Mutating an antibody Fv against a bacterial cold-shock domain

The target is a bacterial protein containing a cold-shock domain: MASGTIKTKTEKGFGFITVPGSADVFFHNSACNGQYDNMNVGDTVTFDIVKGDKGPKAENVVAG

The starting binder is an antibody Fv: VH: QVQLQQSGAELVKPGASVKLSCKASGYKLSGFIIHWVKQRPGQGLEWIGEIFGVFGLTNYNQIFEGKATLTVDKSSTTAYLQLSSLTSEDSAVYYCARIENETMALEYWGQGTSVTVSS VL: DIVMTQSPSSLTVTAGEKVTMTCKSSQSLLNEFIGELFLTWYQQIPGQPPKLLIYWGSKLASGVPDRFTGSGSGTDFTLTISSVQAEDLAVYYCQNKFYNRITFGVGTKLELK

Structure prediction before any mutation:
Amino acid sequence: MASGTIKTKTEKGFGFITVPGSADVFFHNSACNGQYDNMNVGDTVTFDIVKGDKGPKAENVVAG
Amino acid sequence: QVQLQQSGAELVKPGASVKLSCKASGYKLSGFIIHWVKQRPGQGLEWIGEIFGVFGLTNYNQIFEGKATLTVDKSSTTAYLQLSSLTSEDSAVYYCARIENETMALEYWGQGTSVTVSS
Amino acid sequence: DIVMTQSPSSLTVTAGEKVTMTCKSSQSLLNEFIGELFLTWYQQIPGQPPKLLIYWGSKLASGVPDRFTGSGSGTDFTLTISSVQAEDLAVYYCQNKFYNRITFGVGTKLELK
Repeated sequence: MASGTIKTKTEKGFGFITVPGSADVFFHNSACNGQYDNMNVGDTVTFDIVKGDKGPKAENVVAG
Repeated sequence: QVQLQQSGAELVKPGASVKLSCKASGYKLSGFIIHWVKQRPGQGLEWIGEIFGVFGLTNYNQIFEGKATLTVDKSSTTAYLQLSSLTSEDSAVYYCARIENETMALEYWGQGTSVTVSS
Repeated sequence: DIVMTQSPSSLTVTAGEKVTMTCKSSQSLLNEFIGELFLTWYQQIPGQPPKLLIYWGSKLASGVPDRFTGSGSGTDFTLTISSVQAEDLAVYYCQNKFYNRITFGVGTKLELK
């Protein structure tokens, strides 16, 4: 369980979460349990970090 | 629509510090991420780092750690690049630029600020 | 870190000729989740800031003439100018953005005879 801030979000259904002192974390809309369109840049989110081929990615992304 | 206005040219002495500004207009604060790029005369582009203006969070290219400090003033939507302990190697044009989220590309560039470190 | 290698370092051509320049990355720039290449091209006319030319490997930025074409896959990318004009004399940089890090190639300089 990690926490970070949505840094970028695109209409292509992906973005990046910034975590102080760490690399950015990739997230896709499929990890947001249908809430992607309700999330905004600057929102605080919680998520699970999983290792991806090109860097960390997020699962179970929840606003709040 | 989005514009980045950079501060004027600087002529400074070795060992001093300088602080360059980049004022954004036509721009929402929530998406305020400013990148800084160095270009020495006749040379290529070097990425210095970025600052996420909402929280002042920074990421630096390792070679500029200790040389460059990035800050923001959210009330004026102005980003700053401070360069410390200046040497002739710091003589360059410094650009600010903004990522467009939908393209993930540096779509908006300031006009550049020339810094000359004279002996 | 991803190494970006551009070639050639310079090209001298006649106006109206077709020009091709290349950029190679040490790792694939394809994001398999979204199917897009994180490869960008910039044009820099001397004395001016860089200007966005191509994003996602092949998509033209707004206002860029259609004589510019970006192509490639994975690690090998090309920028083509179908008929070079005088205003195309510039240095061309490829760039990747790997999460929060940006790396530029060293550039290809385009000159007219």

Residues are numbered sequentially along each chain; H: and L: mark the binder's heavy and light chains, and unprefixed residues are the target's. The light chain covers the target's aromatic strand residues Phe14, Phe16 and Phe26 and nearby loop lysines, while the heavy chain runs from Thr5 to Glu11 and across to Thr18, Pro20 and Val41.

All structures and effects on binding here are computed, not measured. Each variant is compared with the parent sequence, the best design so far, and its mutations are kept only if it becomes the new parent.

We begin with valine in place of L:Ile34, which packs against Phe14. Between parent and variant, neither is predicted to be the better binder, so the parent stays. Valine touches Phe14 and Phe26, while H:Leu57 loses Pro20. Either branched hydrocarbon seems to suit these rings.

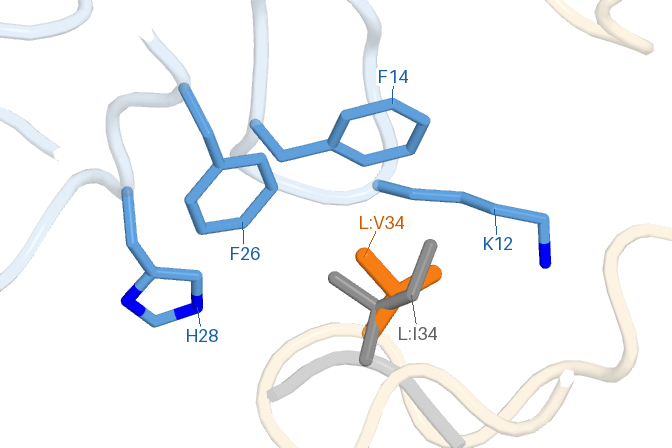
Valine in place of L:Ile34 near Phe14 and Phe26, with the old side chain gray, the new one orange and target residues blue. These views use one predicted model apiece and draw its polar contacts as dashes; the text counts only contacts that most of the models share.

Next comes tyrosine in place of L:Phe33, which lies against Phe26 and Lys57. Predicted affinity goes up, and this variant becomes the parent. Tyrosine keeps both contacts, hydrogen-bonds to Lys57, and adds packing and a backbone hydrogen bond with His28. Reaching His28 may be the main gain.

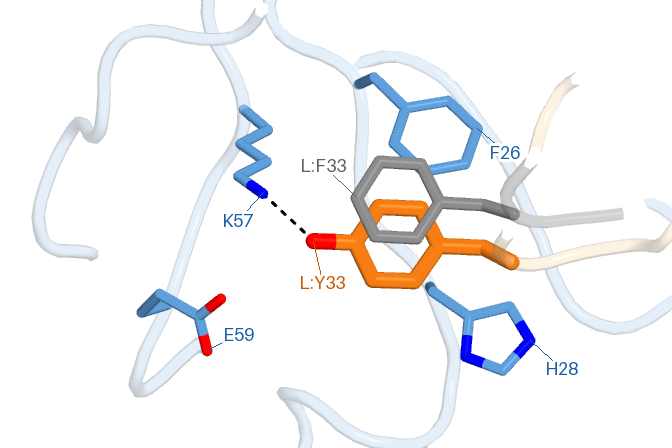
Tyrosine in place of L:Phe33, with Phe26, His28 and Lys57.

One variant combines glycine in place of H:Ser30, glutamine in place of L:Phe98 and arginine in place of L:Tyr99. The serine grazes Val41, the phenylalanine rests on Lys54, and the tyrosine spans Phe16, Phe26 and Lys54 through Pro56. For predicted binding, the set is detrimental. Glycine still grazes Val41, glutamine makes no lasting contact, and arginine gains hydrogen bonds to the target backbone but loses Phe26. Lost aromatic packing is a plausible cause, though no mutation is isolated.

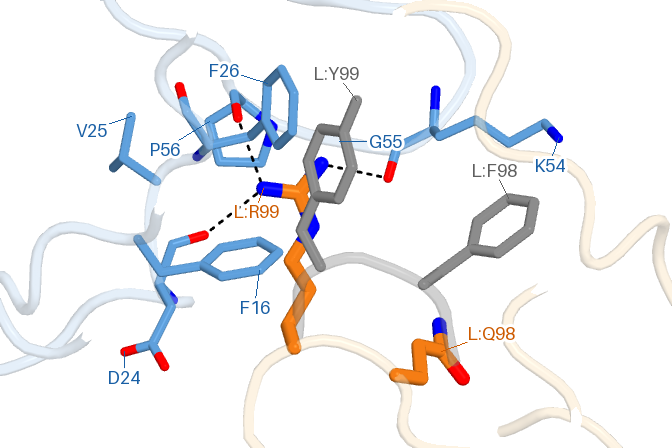
Glutamine in place of L:Phe98 and arginine in place of L:Tyr99, with Phe16, Asp24, Phe26 and Lys54.

Now consider lysine in place of L:Asn31, which packs against Phe26. Relative to the parent, this variant is predicted to bind far worse. No reliable pose emerges, so contacts cannot explain it; a long cation may fit poorly between Phe26 and the target's lysines.

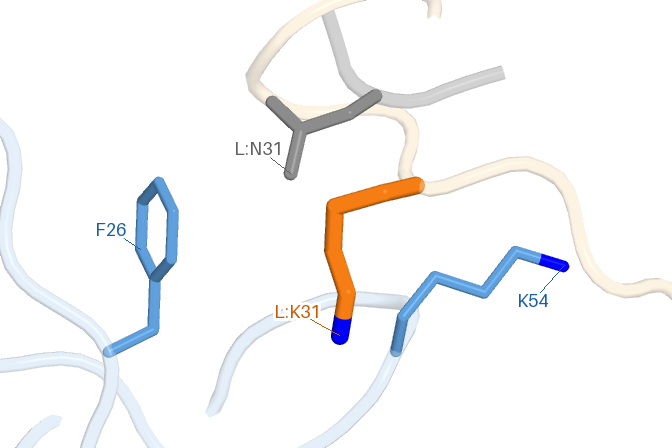
Lysine in place of L:Asn31, with Phe26 and Lys54.

Here we examine asparagine in place of L:Tyr99, the ring spanning Phe16, Phe26 and Lys54 through Pro56. Modelled binding is diminished. Asparagine only brushes Ala23 and Pro56, and L:Leu30 loses its backbone hydrogen bond to Lys54. This broad patch appears to need a large, flat side chain.

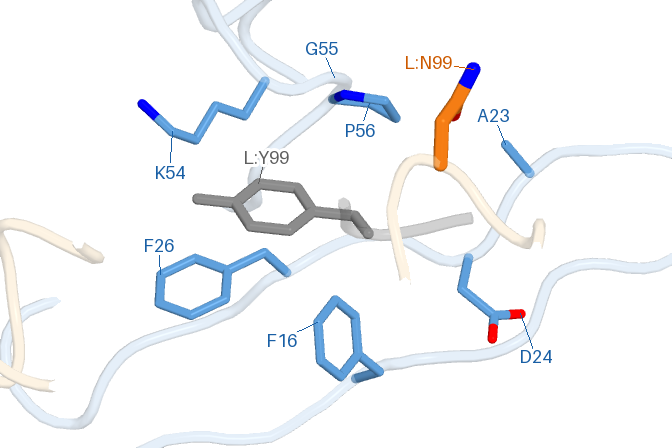
Asparagine in place of L:Tyr99, with Phe16, Ala23, Phe26 and Pro56.

Tyrosine in place of L:Leu29 changes a residue that only skims Lys54. The mutation greatly weakens predicted binding. Tyrosine touches no more than leucine does, but despite some new packing elsewhere, the L:Glu36 salt bridge to Lys12 and the L:Trp56 contact with Phe14 disappear. Leucine may support the shape of its loop, CDR-L1.

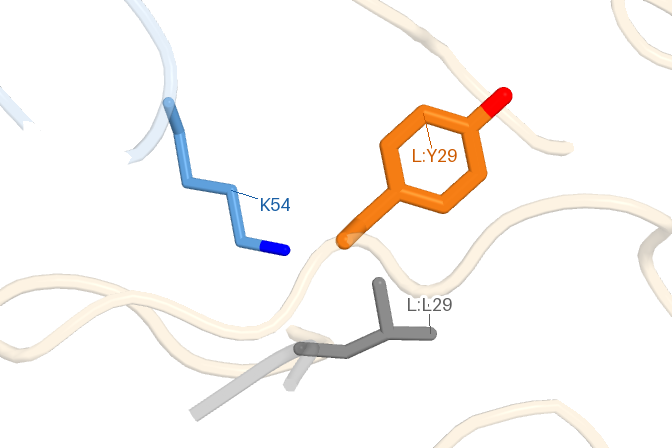
Tyrosine in place of L:Leu29, with Lys54.

Glutamine in place of L:Leu29 alters the same marginal contact with Lys54. Of the two sequences, the parent is the better predicted binder. Glutamine has no stable contact with the target. Interface contacts explain little here, which again suggests a structural role for leucine.

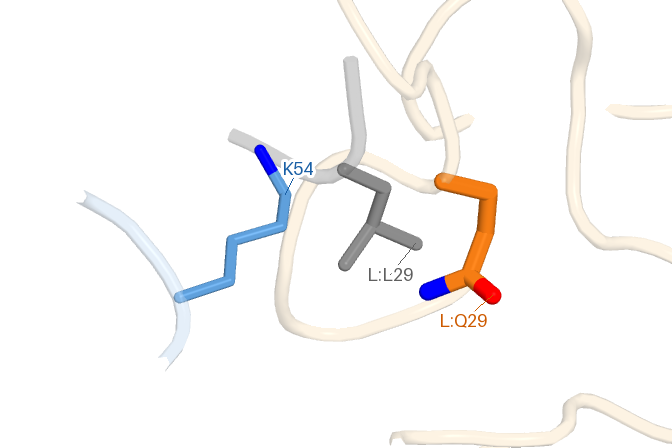
Glutamine in place of L:Leu29, with Lys54.

Isoleucine in place of L:Tyr33 removes a ring that touches Phe26, His28 and Lys57. Predicted affinity stays about the same, and tyrosine is retained. Isoleucine packs against Phe26 and His28 without either hydrogen bond, suggesting that covering those two residues matters more than the polar contacts.

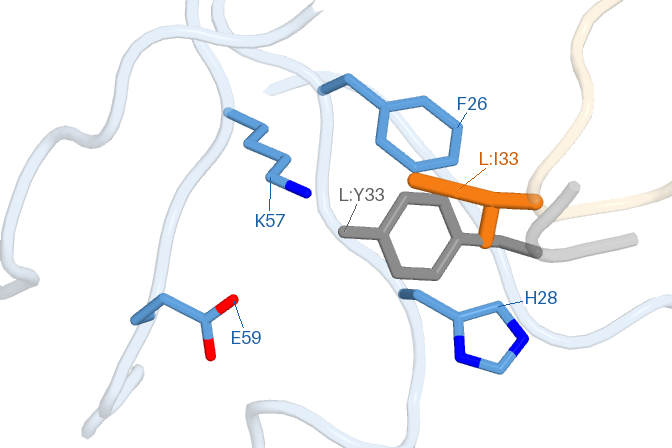
Isoleucine in place of L:Tyr33, with Phe26, His28 and Lys57.

Another variant has isoleucine in place of H:Ser30 and tryptophan in place of both H:Phe52 and H:Phe55. The serine is at the edge of Val41, H:Phe52 lies on Lys7 and Thr18, and H:Phe55 on Thr5 and Gly42. For predicted binding, the combination is strongly detrimental. The model finds no dependable pose. Three larger side chains may crowd this surface, but none can be singled out.

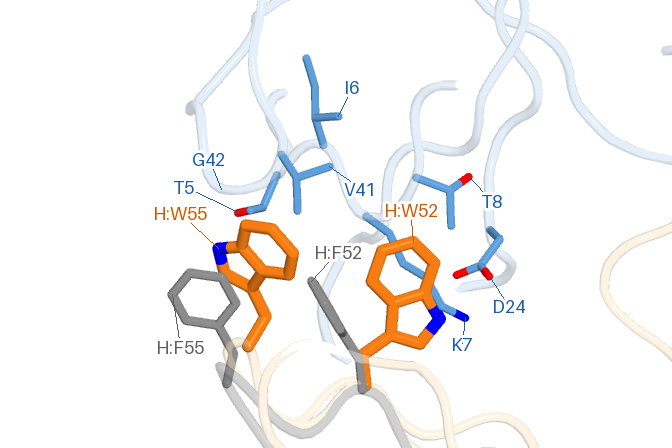
Tryptophan in place of H:Phe52 and H:Phe55, laid onto the parent's pose, with Thr5, Lys7, Val41 and Gly42.

Valine in place of H:Glu102 removes an acid that packs against Thr10 and Glu11 and hydrogen-bonds to the Glu11 backbone, despite their like charges. Relative to the parent, the variant is expected to bind worse. Valine hardly reaches Glu11, and H:Asn101 loses Thr8. A hydrocarbon side chain cannot make that hydrogen bond, which may be part of the cost.

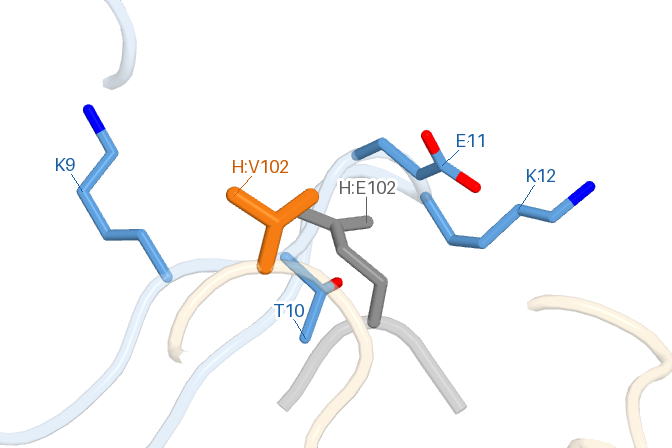
Valine in place of H:Glu102, with Thr10 and Glu11.

We also examine asparagine in place of H:Glu102, the acid against Thr10 and Glu11. Computed binding is reduced. Asparagine hydrogen-bonds to Glu11 and its backbone, but no longer covers Thr10, and H:Asn101 again loses Thr8. Hydrogen bonding alone seems insufficient; the negative charge may help, with Lys9 and Lys12 in the vicinity.

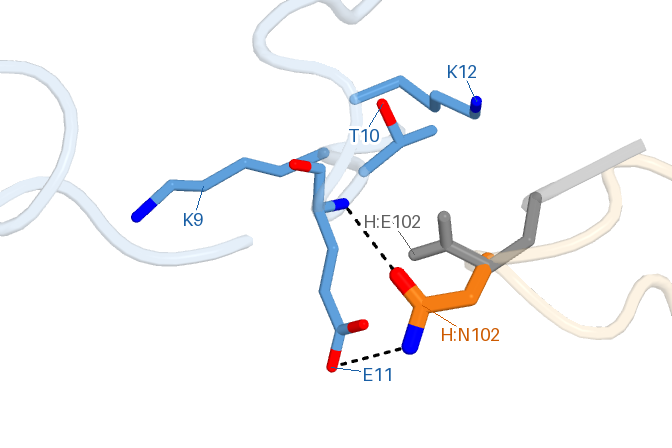
Asparagine in place of H:Glu102, with Lys9, Thr10, Glu11 and Lys12.

Threonine in place of H:Phe55 replaces the ring on Thr5 and Gly42. It improves predicted binding, and the variant becomes the parent. Threonine keeps Thr5, while H:Phe52 gains Ile6 and L:Tyr99 hydrogen-bonds to the Pro56 backbone. A smaller side chain may let its neighbours settle closer.

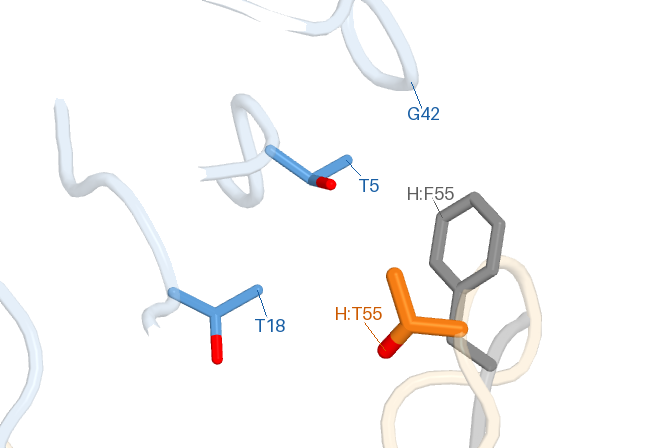
Threonine in place of H:Phe55, with Thr5, Thr18 and Gly42.

Isoleucine in place of H:Gly31 adds a side chain where the binder just reaches Val41. Neither sequence is predicted to bind appreciably better, so glycine stays. Isoleucine does pack against Val41, but this peripheral contact seems to add little.

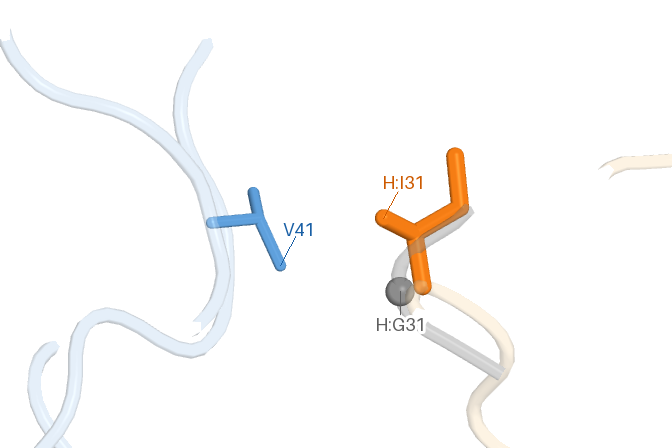
Isoleucine in place of H:Gly31, with Val41.

Asparagine in place of H:Leu57 puts a polar group where leucine covers Thr18 and Pro20. Predicted affinity falls sharply. The pose shifts, asparagine only grazes Thr5, and H:Phe52 trades Ile6 and Val41 for Thr5. In this sequence, asparagine apparently finds no partner to make up for the lost packing.

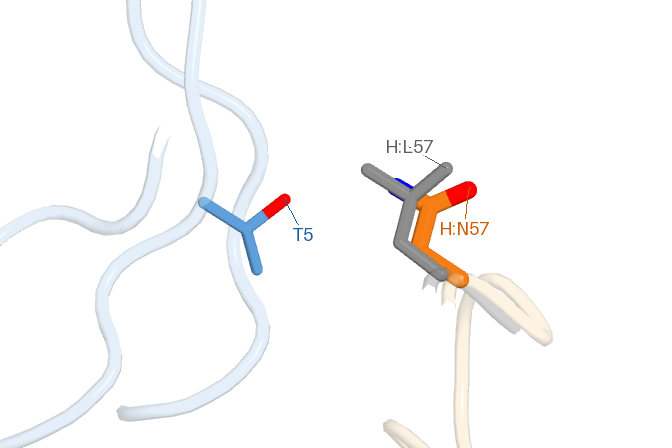
Asparagine in place of H:Leu57, with Thr5 and the parent laid onto the variant's pose.

Lysine in place of L:Glu36 reverses the charge of a residue that forms a salt bridge with Lys12. For predicted binding, this is detrimental. The new lysine makes no consistent contact, L:Phe38 loses Phe14, and L:Tyr33 loses its hydrogen bond to Lys57. Repulsion from Lys12 is the likely cause.

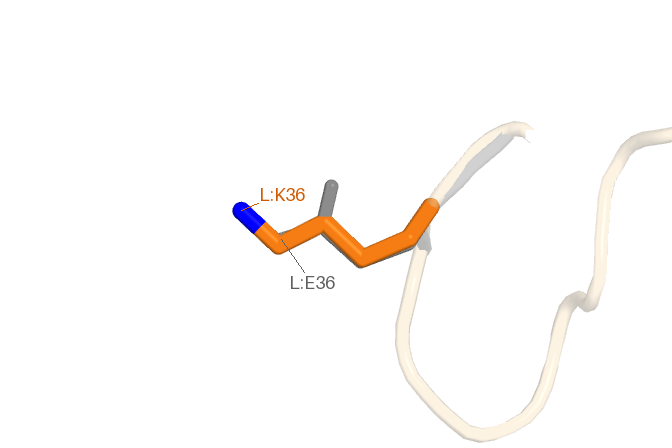
Lysine in place of L:Glu36, with the parent laid onto the variant's pose.

A further variant carries leucine in place of H:Val54, asparagine in place of H:Leu57 and aspartate in place of H:Glu102. The old residues respectively skim Gly42, cover Thr18 and Pro20, and lie against Thr10 and Glu11. Relative to the parent, the variant is predicted to bind better, and all three mutations are kept. Leucine still only skims Gly42, asparagine now hydrogen-bonds to Thr18, and aspartate preserves the charge and the bond to the Glu11 backbone. Since the asparagine alone fares badly, its effect seems to depend on its companions; none earns individual credit.

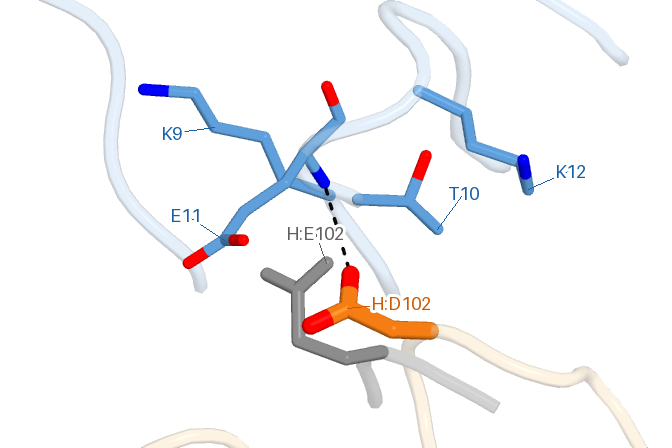
Aspartate in place of H:Glu102, with Lys9, Thr10, Glu11 and Lys12.

The best design overall carries L:Tyr33, H:Leu54, H:Thr55, H:Asn57 and H:Asp102. It is predicted to bind far better than the start, with moderate confidence in the modelled interface.

Its sequence is: VH: QVQLQQSGAELVKPGASVKLSCKASGYKLSGFIIHWVKQRPGQGLEWIGEIFGLTGNTNYNQIFEGKATLTVDKSSTTAYLQLSSLTSEDSAVYYCARIENDTMALEYWGQGTSVTVSS VL: DIVMTQSPSSLTVTAGEKVTMTCKSSQSLLNEYIGELFLTWYQQIPGQPPKLLIYWGSKLASGVPDRFTGSGSGTDFTLTISSVQAEDLAVYYCQNKFYNRITFGVGTKLELK

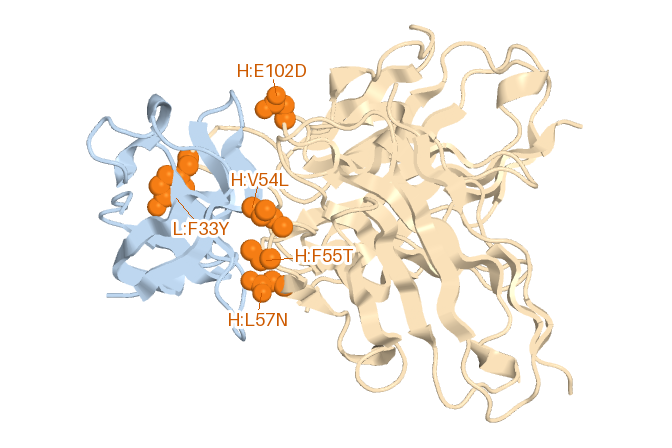
The whole final complex, with the target pale blue, the binder pale orange and the mutated side chains as orange spheres.

The predictions favor hydrophobic cover for Phe14, Phe16 and Phe26: a large aromatic at L:99, tyrosine or isoleucine reaching His28 from L:33, and a branched hydrocarbon at L:34. Around that patch they favor acids at L:36, facing Lys12, and at H:102, bonding to the Glu11 backbone, along with a small threonine at H:55 against Thr5. The design also retains the H:Glu50 salt bridge to Lys7 and H:Met104 on the aromatic patch, though neither is tested. The results argue against lysine at L:31 or L:36, replacing L:Leu29, and enlarging H:30, H:52 and H:55 together. At H:57 they favor leucine, unless asparagine comes with the H:54 and H:102 mutations.